Sequence changes in a minibinder against a DUF4352 domain-containing protein from Rhodococcus

The surface covered by the binder combines a nonpolar patch around the target's Phe25 and Ile59, an acidic stretch that includes Glu74, Asp77, Asp85 and Glu86, and a loop at Thr119 to Asn121 whose backbone is open to pairing. All structures and all changes in binding described here were predicted by computation, and none was confirmed by measurement; whether any of these designs binds is unknown.

Target sequence: MVTIPADTTPATTFGQTLQIVSEGFATGLSDYTVGEPRVEPSGRVLVEVTIATKQGTCIAGSFFALTDGGTKVENLDLSDPGILDESGQLIAGERRQGDIAFDVPPGSTVTKIVLYHGTINPPKAYWTA

The starting binder has 63 residues. Its first strand was modelled pairing with the target's backbone at Thr119, Ile120 and Gly88, while Lys6, Arg10 and Arg17 faced the acidic stretch and a helix carrying Met51, Met55 and Tyr58 lay over Phe25 and Gly24. In each round a variant was compared with the parent sequence, the best design so far, and replaced it only if predicted to bind better.

Starting binder sequence: REPDFKYVFRRKGHRRRRILYFYTLGPDEIEMVSRAEDPPVEEDRREMRRMYRLMLAYVRRLA

Predicted starting complex, target first:
């Protein structure tokens, strides 16, 4: 008999909220909302992320985009106004909102956003079209 | 090789961020690489030491 681990990764559609239990060194509970991807004239893709920590602490985490062509790309390291502040840990009662950004192959469409609390761990959540 | 974990921080009132990249070398061994434009001051080094200890403890729990 072959046993295959169940995929229990929480998933929802863009614009909806998932409640995420912290993984890694942080312990806490936070609401994450990941919006519909928006394509700028340059081709860069922006996604609005809202994180509201309800209990304990939370790190913002690492965000990746998956395209319809199967490409997986990491959130760009930007610090412009409007970009999500990923620094430090969020504490209970704290809310952050801002854009994450991706450069994808020309003609590609982002179909999924993946959250990790450290890529040493399985994904924490998916948001899909 | 991509890092296994990333942690971003900055001092209060400071504009530039420091990124810590962590690589798991074994069940009780990690490497931490710091990336920033400015040299660290003592407050940065304190946070880096804190994060190193926390991450090492976490990796050991996964073993």
């Amino acid at each position: 008999m072959v046993t295959i681990p169940a995929d229990t990764t929480p998933a929802t559609t863009f614009g909806q909220t998932l409640q995420i239990v912290s993984e890694g060194f942080a312990t806490g509970l936070s609401d994450y909302t990941v919006g519909e991807p928006r394509v700028e004239p340059s081709g860069r893709v922006l996604v609005e992320v809202t994180i509201a920590t309800k209990q304990g602490t939370c790190i913002a985490g690492s965000f990746f985009a998956l395209t319809d062509g199967g490409t997986k790309v990491e959130n760009l390291d930007l610090s412009d106004p409007g970009i999500l502040d990923e620094s430090g840990q969020l504490i209970a009662g704290e809310r952050r909102q801002g854009d994450i950004a991706f450069d994808v192959p020309p003609g590609s469409t982002v179909t999924k956003i993946v959250l990790y609390h450290g890529t040493i761990n399985p994904p924490k959540a998916y948001w899909t079209a | 090789r991509e890092p296994d974990f990333k942690y971003v921080f900055r001092r209060k009132g400071h504009r530039r961020r420091r990124i810590l990249y962590f690589y798991t070398l074994g069940p009780d061994e990690i490497e931490m690489v710091s990336r920033a434009e400015d040299p660290p001051v003592e407050e940065d080094r304190r946070e880096m030491r804190r994060m190193y200890r926390l991450m090492l403890a976490y990796v050991r729990r996964l073993a």

Round 1 tested p.Val8Thr + p.Leu54Glu. In the binder's first strand, Val8 packed on the target's Ser87 and paired with the backbone of Gly88; Leu54, on the helix, packed on Phe25. The predicted outcome for engagement of the target was a loss, and the parent sequence was kept. The variant could not be placed reliably, so its contacts are unknown. Both mutations exchanged a nonpolar side chain for a more polar one, which may have suited these contacts less well.

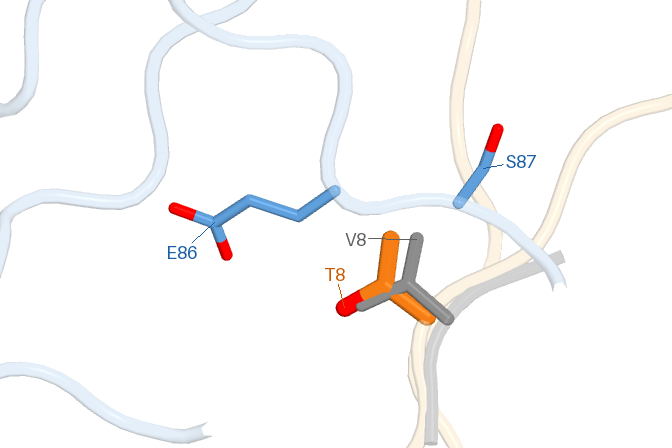
Close-up of p.Val8Thr with the target's Glu86 and Ser87; the old side chain is gray, the new one orange and the target's residues blue. Here and below, any dashes link polar atoms that lie close in one sampled model; some don't hold up in repeat predictions, and the text doesn't count them.

Round 2 combined p.Arg17Tyr + p.Met51Leu + p.Tyr58Trp. The binder's Arg17, in a loop, formed a salt bridge with the target's Asp77 and a hydrogen bond to the backbone of Leu78. Met51 packed on Phe25, and Tyr58 packed on Gly24 and hydrogen-bonded to Asn121. The binding outlook was strongly negative, and the parent sequence stood. No trustworthy pose was available. Tyrosine lacks the positive charge that arginine offered Asp77, a probable contributor, though the three mutations cannot be separated.

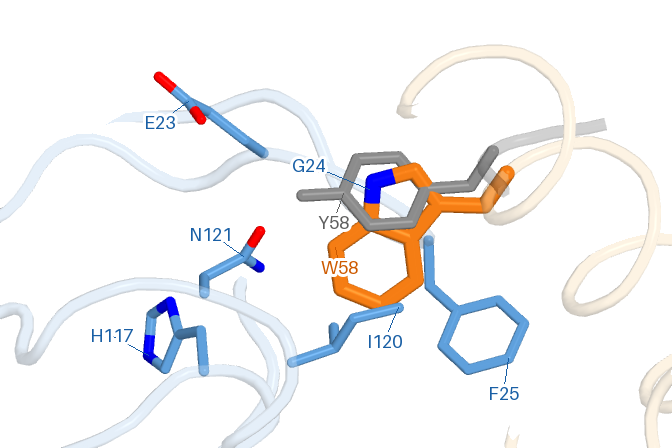
Close-up of p.Tyr58Trp with the target's Glu23, Gly24, Phe25, His117, Ile120 and Asn121.

Round 3 returned to the same helix with p.Met51Gln + p.Tyr58Leu, replacing the side chains that met the target's Phe25 and its Gly24 and Asn121, respectively. All told, the variant was predicted to bind the target more weakly, and it was not carried forward. Its position on the target was again uncertain. Glutamine is more polar than methionine and so may be a poorer match for Phe25, but the share of each mutation is unknown.

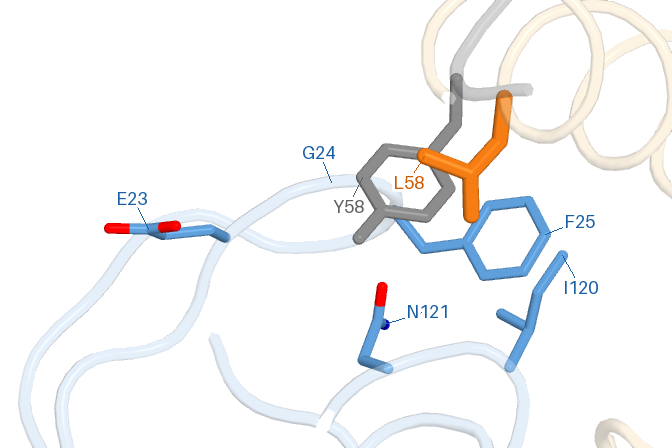
Close-up of p.Tyr58Leu with the target's Glu23, Gly24, Phe25, Ile120 and Asn121.

Round 4 introduced p.Pro3Tyr + p.His14Ser + p.Ile19Thr. Pro3, near the start of the binder, used its backbone to hydrogen-bond to the target's Thr119. His14 had no lasting contact, and Ile19 only grazed Asp77. The variant was annotated, by prediction, as affinity-enhancing, and became the parent sequence. Tyr3 kept the backbone bond, added hydrogen bonds to Ser62 and Glu74, and packed on Glu74 and Thr119. Elsewhere, Val8 now packed on Glu86 and Arg17 formed a salt bridge with it. Tyrosine brings a hydroxyl and an aromatic ring that proline lacks, which probably helped, although the round did not isolate it.

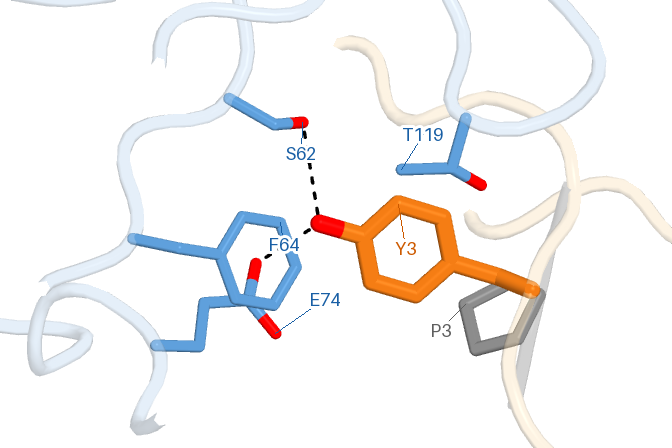
Close-up of p.Pro3Tyr with the target's Ser62, Phe64, Glu74 and Thr119.

Round 5 tried p.Phe5Glu + p.Arg17Glu + p.Arg35Ile. Phe5 packed on the target's Gly118. Arg17 packed on Asp77, formed salt bridges with Asp77 and Glu86, and hydrogen-bonded to the backbone of Leu78; Arg35 had no steady partner. The predicted outcome for engagement of the target was a large loss, so the parent sequence was unchanged. The model did not settle on a dependable pose. Glutamate at position 17 would set negative charge against Asp77 and Glu86, a likely source of repulsion.

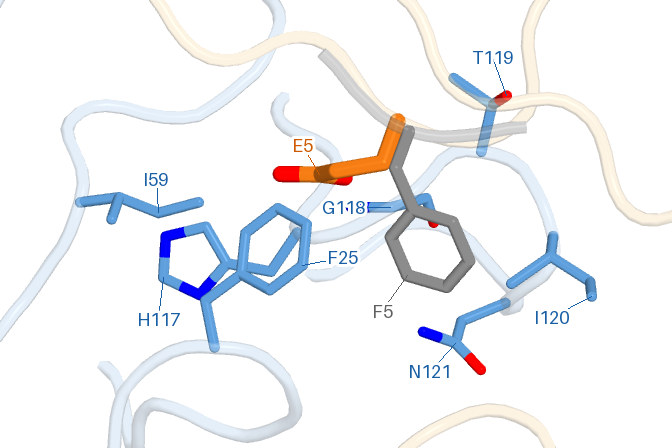
Close-up of p.Phe5Glu with the target's Phe25, Ile59, His117, Gly118, Thr119, Ile120 and Asn121.

Round 6 made p.Lys6His + p.Arg10Gln + p.Tyr58Met. Lys6 held salt bridges with the target's Glu74 and Glu86, Arg10 held one with Asp85, and Tyr58 touched Gly24 and Asn121. The binding outlook was again strongly negative, and the variant was dropped. His6 contacted Ser62 instead, Gln10 only skimmed Ser87, and Met58 moved onto Phe25. Arg17 also lost its salt bridge with Glu86. The weaker charge pairing with the acidic stretch plausibly explains much of the loss.

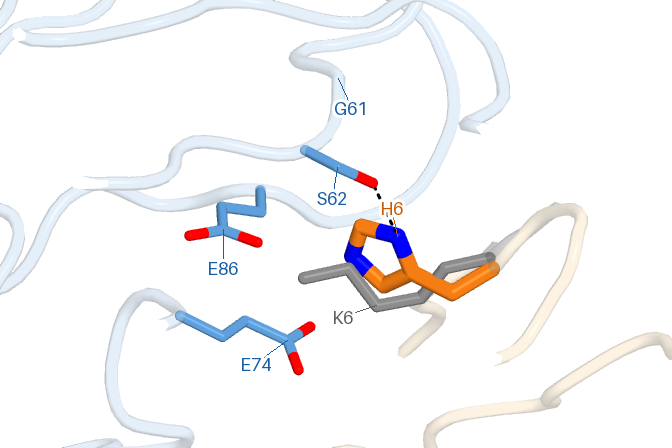
Close-up of p.Lys6His with the target's Gly61, Ser62, Glu74 and Glu86.

Round 7 tested p.Phe9Asn + p.Leu54Glu. Phe9 lightly touched the target's Ser87 and Gly88, while Leu54 had no steady contact in this parent sequence. All told, the variant was predicted to bind the target more strongly, and it was carried forward. Asn9 still brushed Ser87, Glu54 packed on Phe25, and Tyr58 gained contact with Phe25 as Tyr7 lost it. These modest exchanges do not clearly explain the gain, nor show which mutation produced it.

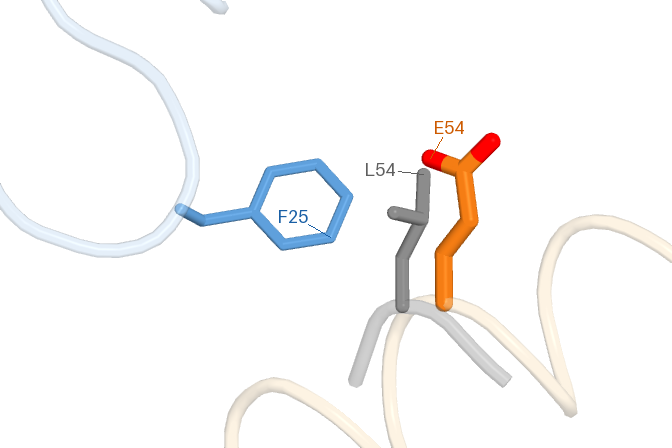
Close-up of p.Leu54Glu with the target's Phe25.

Round 8 paired p.Tyr3Phe + p.Met51Asn. Tyr3 hydrogen-bonded to the target's Ser62 and Glu74 and packed on Glu74 and Thr119; Met51 packed on Phe25. The variant was annotated, by prediction, as strongly affinity-lowering, and the parent sequence remained. Phe3 still packed on Ser62 and Glu74 and kept its backbone bond to Thr119, but without a hydroxyl it lost the side-chain hydrogen bonds. Asn51 had no steady contact, and Lys6 lost its salt bridge with Glu74. The missing hydroxyl is one likely cause among these changes.

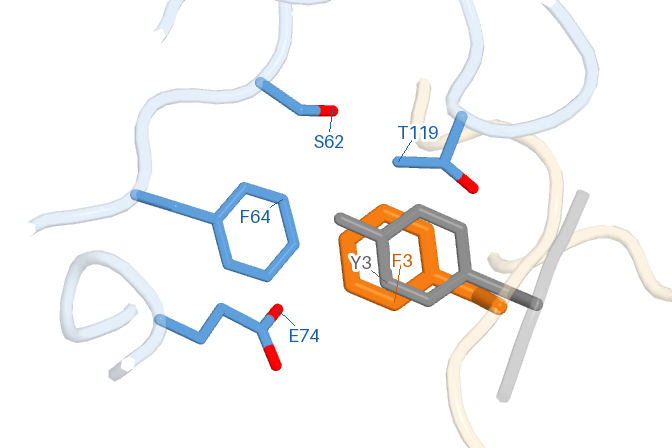
Close-up of p.Tyr3Phe with the target's Ser62, Phe64, Glu74 and Thr119.

Round 9 tried p.Val8Lys + p.Met51Phe. Val8 packed on the target's Glu86 and Ser87 and paired with the backbone of Gly88, and Met51 packed on Phe25. The predicted outcome for engagement of the target was a large loss, and the variant was set aside. Lys8 kept the former contacts and added a salt bridge with Asp77, and Phe51 still packed on Phe25. However, Arg10 lost its salt bridge with Asp85 and Arg17 its packing on Asp77. The added positive charge may have disturbed the existing charge pairing.

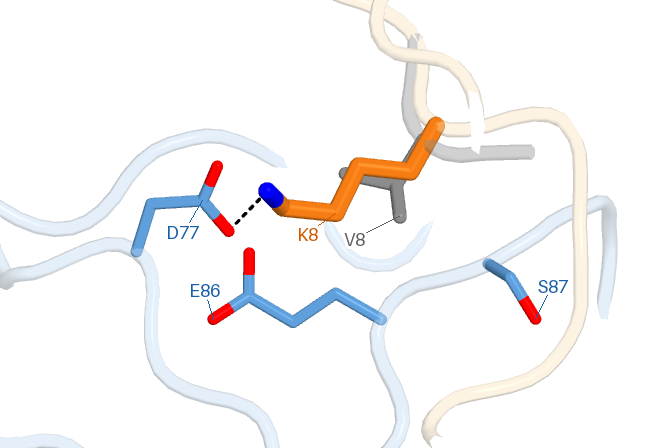
Close-up of p.Val8Lys with the target's Asp77, Glu86 and Ser87.

Round 10 combined p.Tyr3Ile + p.Arg17Leu + p.Arg35Asn. Tyr3 engaged the target's Ser62, Glu74 and Thr119, Arg17 engaged Asp77, Leu78 and Glu86, and Arg35 barely reached Asp77. The binding outlook was strongly negative, leaving the parent sequence in place. Ile3 retained only its backbone bond to Thr119, Leu17 had no steady contact, and Asn35 still merely grazed Asp77. Lys6 and Arg10 also lost salt bridges, with Glu86 and Asp85. Uncharged leucine cannot replace arginine's salt bridges, a probable part of the loss.

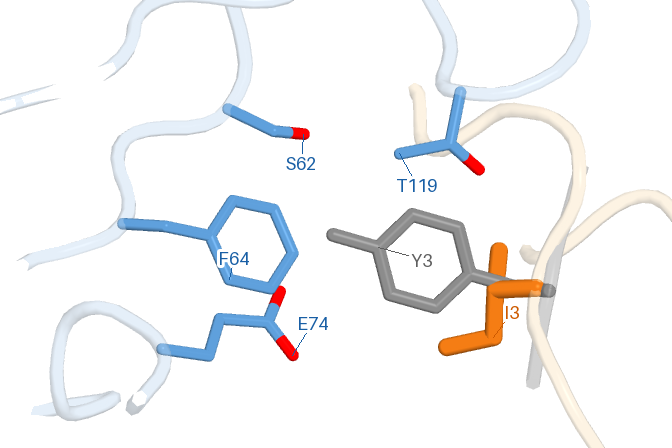
Close-up of p.Tyr3Ile with the target's Ser62, Phe64, Glu74 and Thr119.

Round 11 made p.Tyr3Pro + p.Thr24Arg + p.Glu54Leu. Tyr3 had the same contacts as before, Thr24 lightly touched the target's Ile120, and Glu54 packed on Phe25. All told, the variant was predicted to bind the target more weakly, and it was not adopted. Pro3 kept only the backbone bond to Thr119, whereas Arg24 gained packing on Ile120 and Leu54 stayed on Phe25. The loss of tyrosine's hydroxyl and ring probably outweighed the new contact, though the mutations were not tested apart.

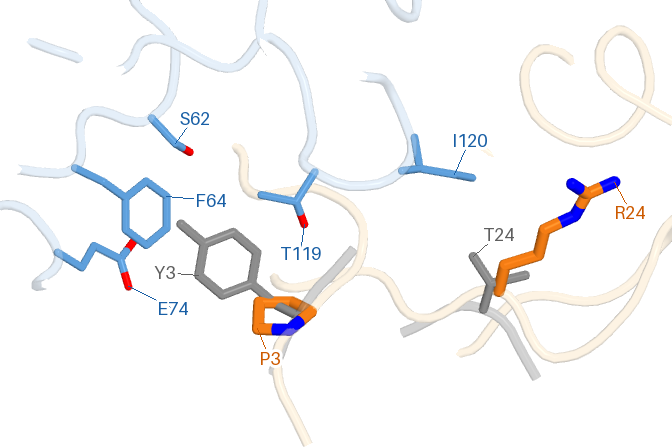
Close-up of p.Tyr3Pro and p.Thr24Arg with the target's Ser62, Phe64, Glu74, Thr119 and Ile120.

Round 12 introduced p.Phe5Tyr + p.Arg16Tyr. Phe5 packed on the target's Phe25, Ile59 and Gly118, while Arg16 scarcely met Ser79. The variant was annotated, by prediction, as affinity-enhancing, and became the new parent sequence. Tyr5 packed on Gly118 and Ile120, and Tyr16 still only grazed Ser79. Tyr7 gained packing on Phe25 and Arg17 a backbone hydrogen bond to Ser79, but Tyr58 lost its bond to Asn121. Tyrosine preserves an aromatic ring at position 5, which may be why the change was tolerated; the contacts do not fully explain the gain.

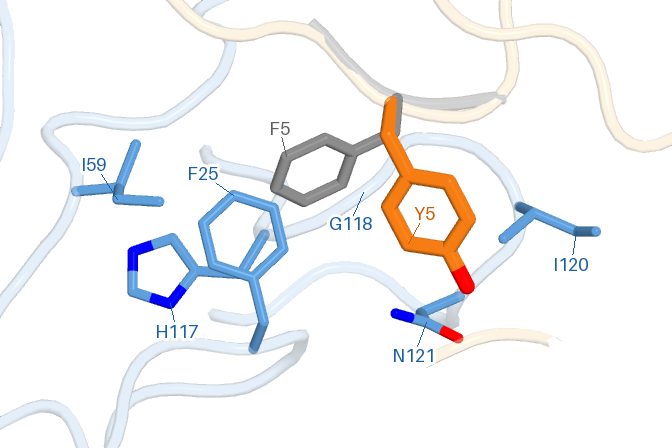
Close-up of p.Phe5Tyr with the target's Phe25, Ile59, His117, Gly118, Ile120 and Asn121.

Round 13 tested p.Asp4His + p.Arg35Met + p.Met55Leu. Asp4 hydrogen-bonded through its backbone to the target's Thr119 and Ile120 and packed on Ile120. Arg35 now packed on Asp77 and formed a salt bridge with it, and Met55 packed on Phe25. The predicted outcome for engagement of the target was a large loss, and the parent sequence was retained. No pose could be trusted. Methionine cannot supply the positive charge that Arg35 offered Asp77, which may have contributed.

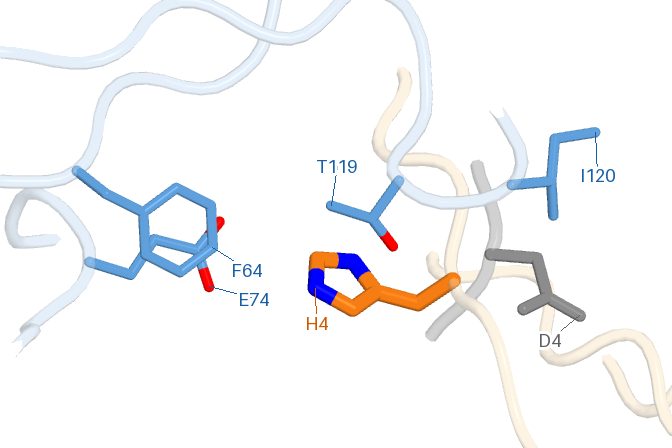
Close-up of p.Asp4His with the target's Phe64, Glu74, Thr119 and Ile120.

Round 14 tried p.Asp4Glu + p.Lys6Arg + p.Met51Gln, at positions that met the target's Thr119 and Ile120, its Glu74 and Glu86, and its Phe25, respectively. The binding outlook was strongly negative, and the variant was rejected. Its own pose was unreliable. Charge was conserved at positions 4 and 6, so side-chain size may matter there, but polar Gln51 could equally account for the loss.

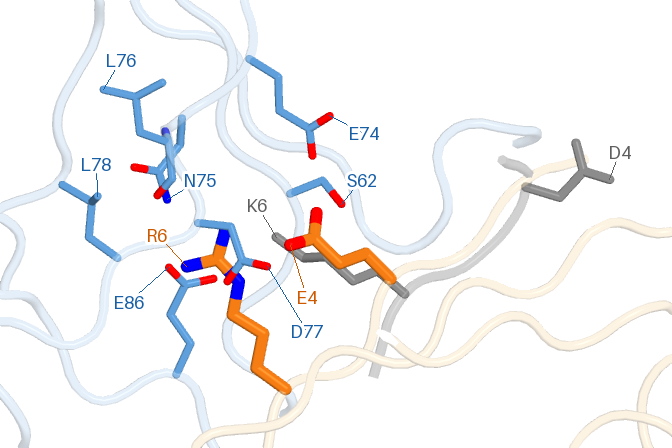
Close-up of p.Asp4Glu and p.Lys6Arg, laid onto the earlier design's pose, with the target's Ser62, Glu74, Asn75, Leu76, Asp77, Leu78 and Glu86.

Round 15 paired p.Asp4Met + p.Arg10His. Asp4 held the target's Thr119 and Ile120, and Arg10 formed a salt bridge with Asp85. All told, the variant was predicted to bind the target much more weakly, and the parent sequence stood. Met4 reproduced every listed contact of Asp4, but His10 only brushed Ser87. Tyr3 lost its packing on Thr119 and Tyr7 its packing on Phe25, while Tyr58 regained its bond to Asn121. The lost salt bridge with Asp85 is the clearest likely cause.

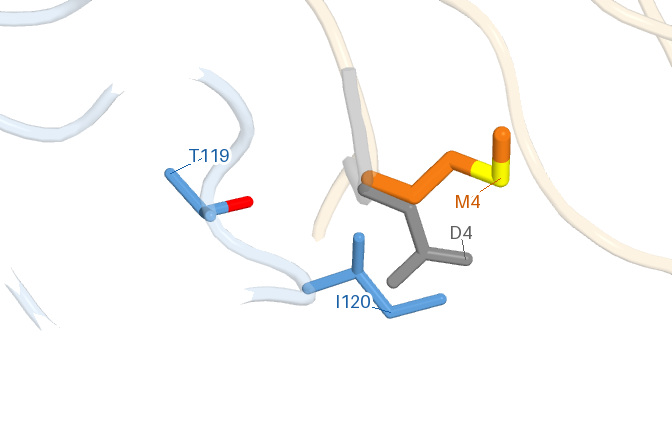
Close-up of p.Asp4Met with the target's Thr119 and Ile120.

Round 16 made p.Arg35Glu + p.Met55Phe. Arg35 packed on and formed a salt bridge with the target's Asp77, and Met55 packed on Phe25. The variant was annotated, by prediction, as strongly affinity-lowering, and it was not carried forward. Neither new residue had a steady contact, and Thr19 lost its hydrogen bond to Asp77. Glutamate has the same charge as Asp77, so repulsion is a plausible reason, although the larger Phe55 may also have contributed.

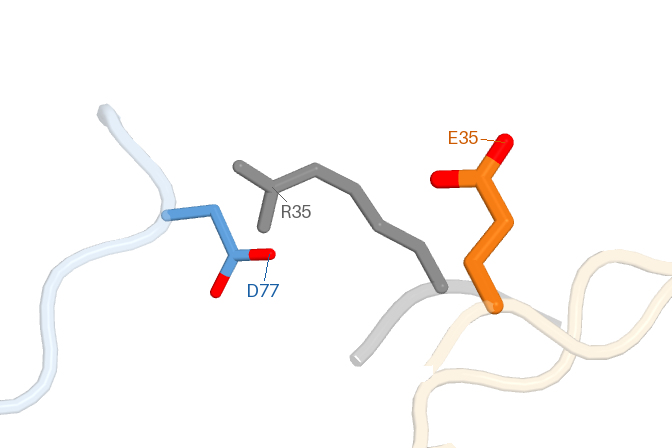
Close-up of p.Arg35Glu with the target's Asp77.

The best design overall was therefore the round 12 variant, predicted to bind far better than the starting binder.

Final binder sequence: REYDYKYVNRRKGSRYRRTLYFYTLGPDEIEMVSRAEDPPVEEDRREMRRMYREMLAYVRRLA

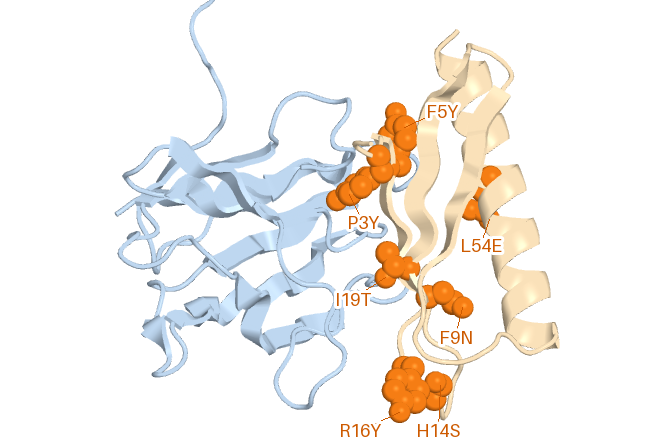
The whole final complex, with the target in pale blue, the binder in pale orange and the side chains that differ from the start as orange spheres.

Taken together, the predictions favor a binder that matches each part of this surface in kind. At position 3 they favor tyrosine, which reaches the target's Ser62 and Glu74; phenylalanine, isoleucine and proline all appeared in weaker variants. Position 4 is best left as aspartate, although its listed hydrogen bonds come from the backbone and the reason is unclear. Position 5 appears to suit an aromatic residue, and glutamate there is best avoided.

Against the acidic stretch, the predictions favor lysine at position 6 and arginine at 10, 17 and 35. Neutral or acidic replacements at 17 and 35 accompanied large predicted losses, as did the loss of the Arg10 salt bridge. Positive charge alone may not suffice, since arginine at 6 and lysine at 8 also appeared in weaker variants. Valine remains the favored choice at 8.

Over Phe25 and Gly24, methionine at 51 and 55 and tyrosine at 58 outlasted every replacement tried, polar or nonpolar. Position 54 is less certain, because glutamate appeared in both a weaker and a stronger variant. Most of these mutations were tested in company, so the lessons for single positions remain provisional.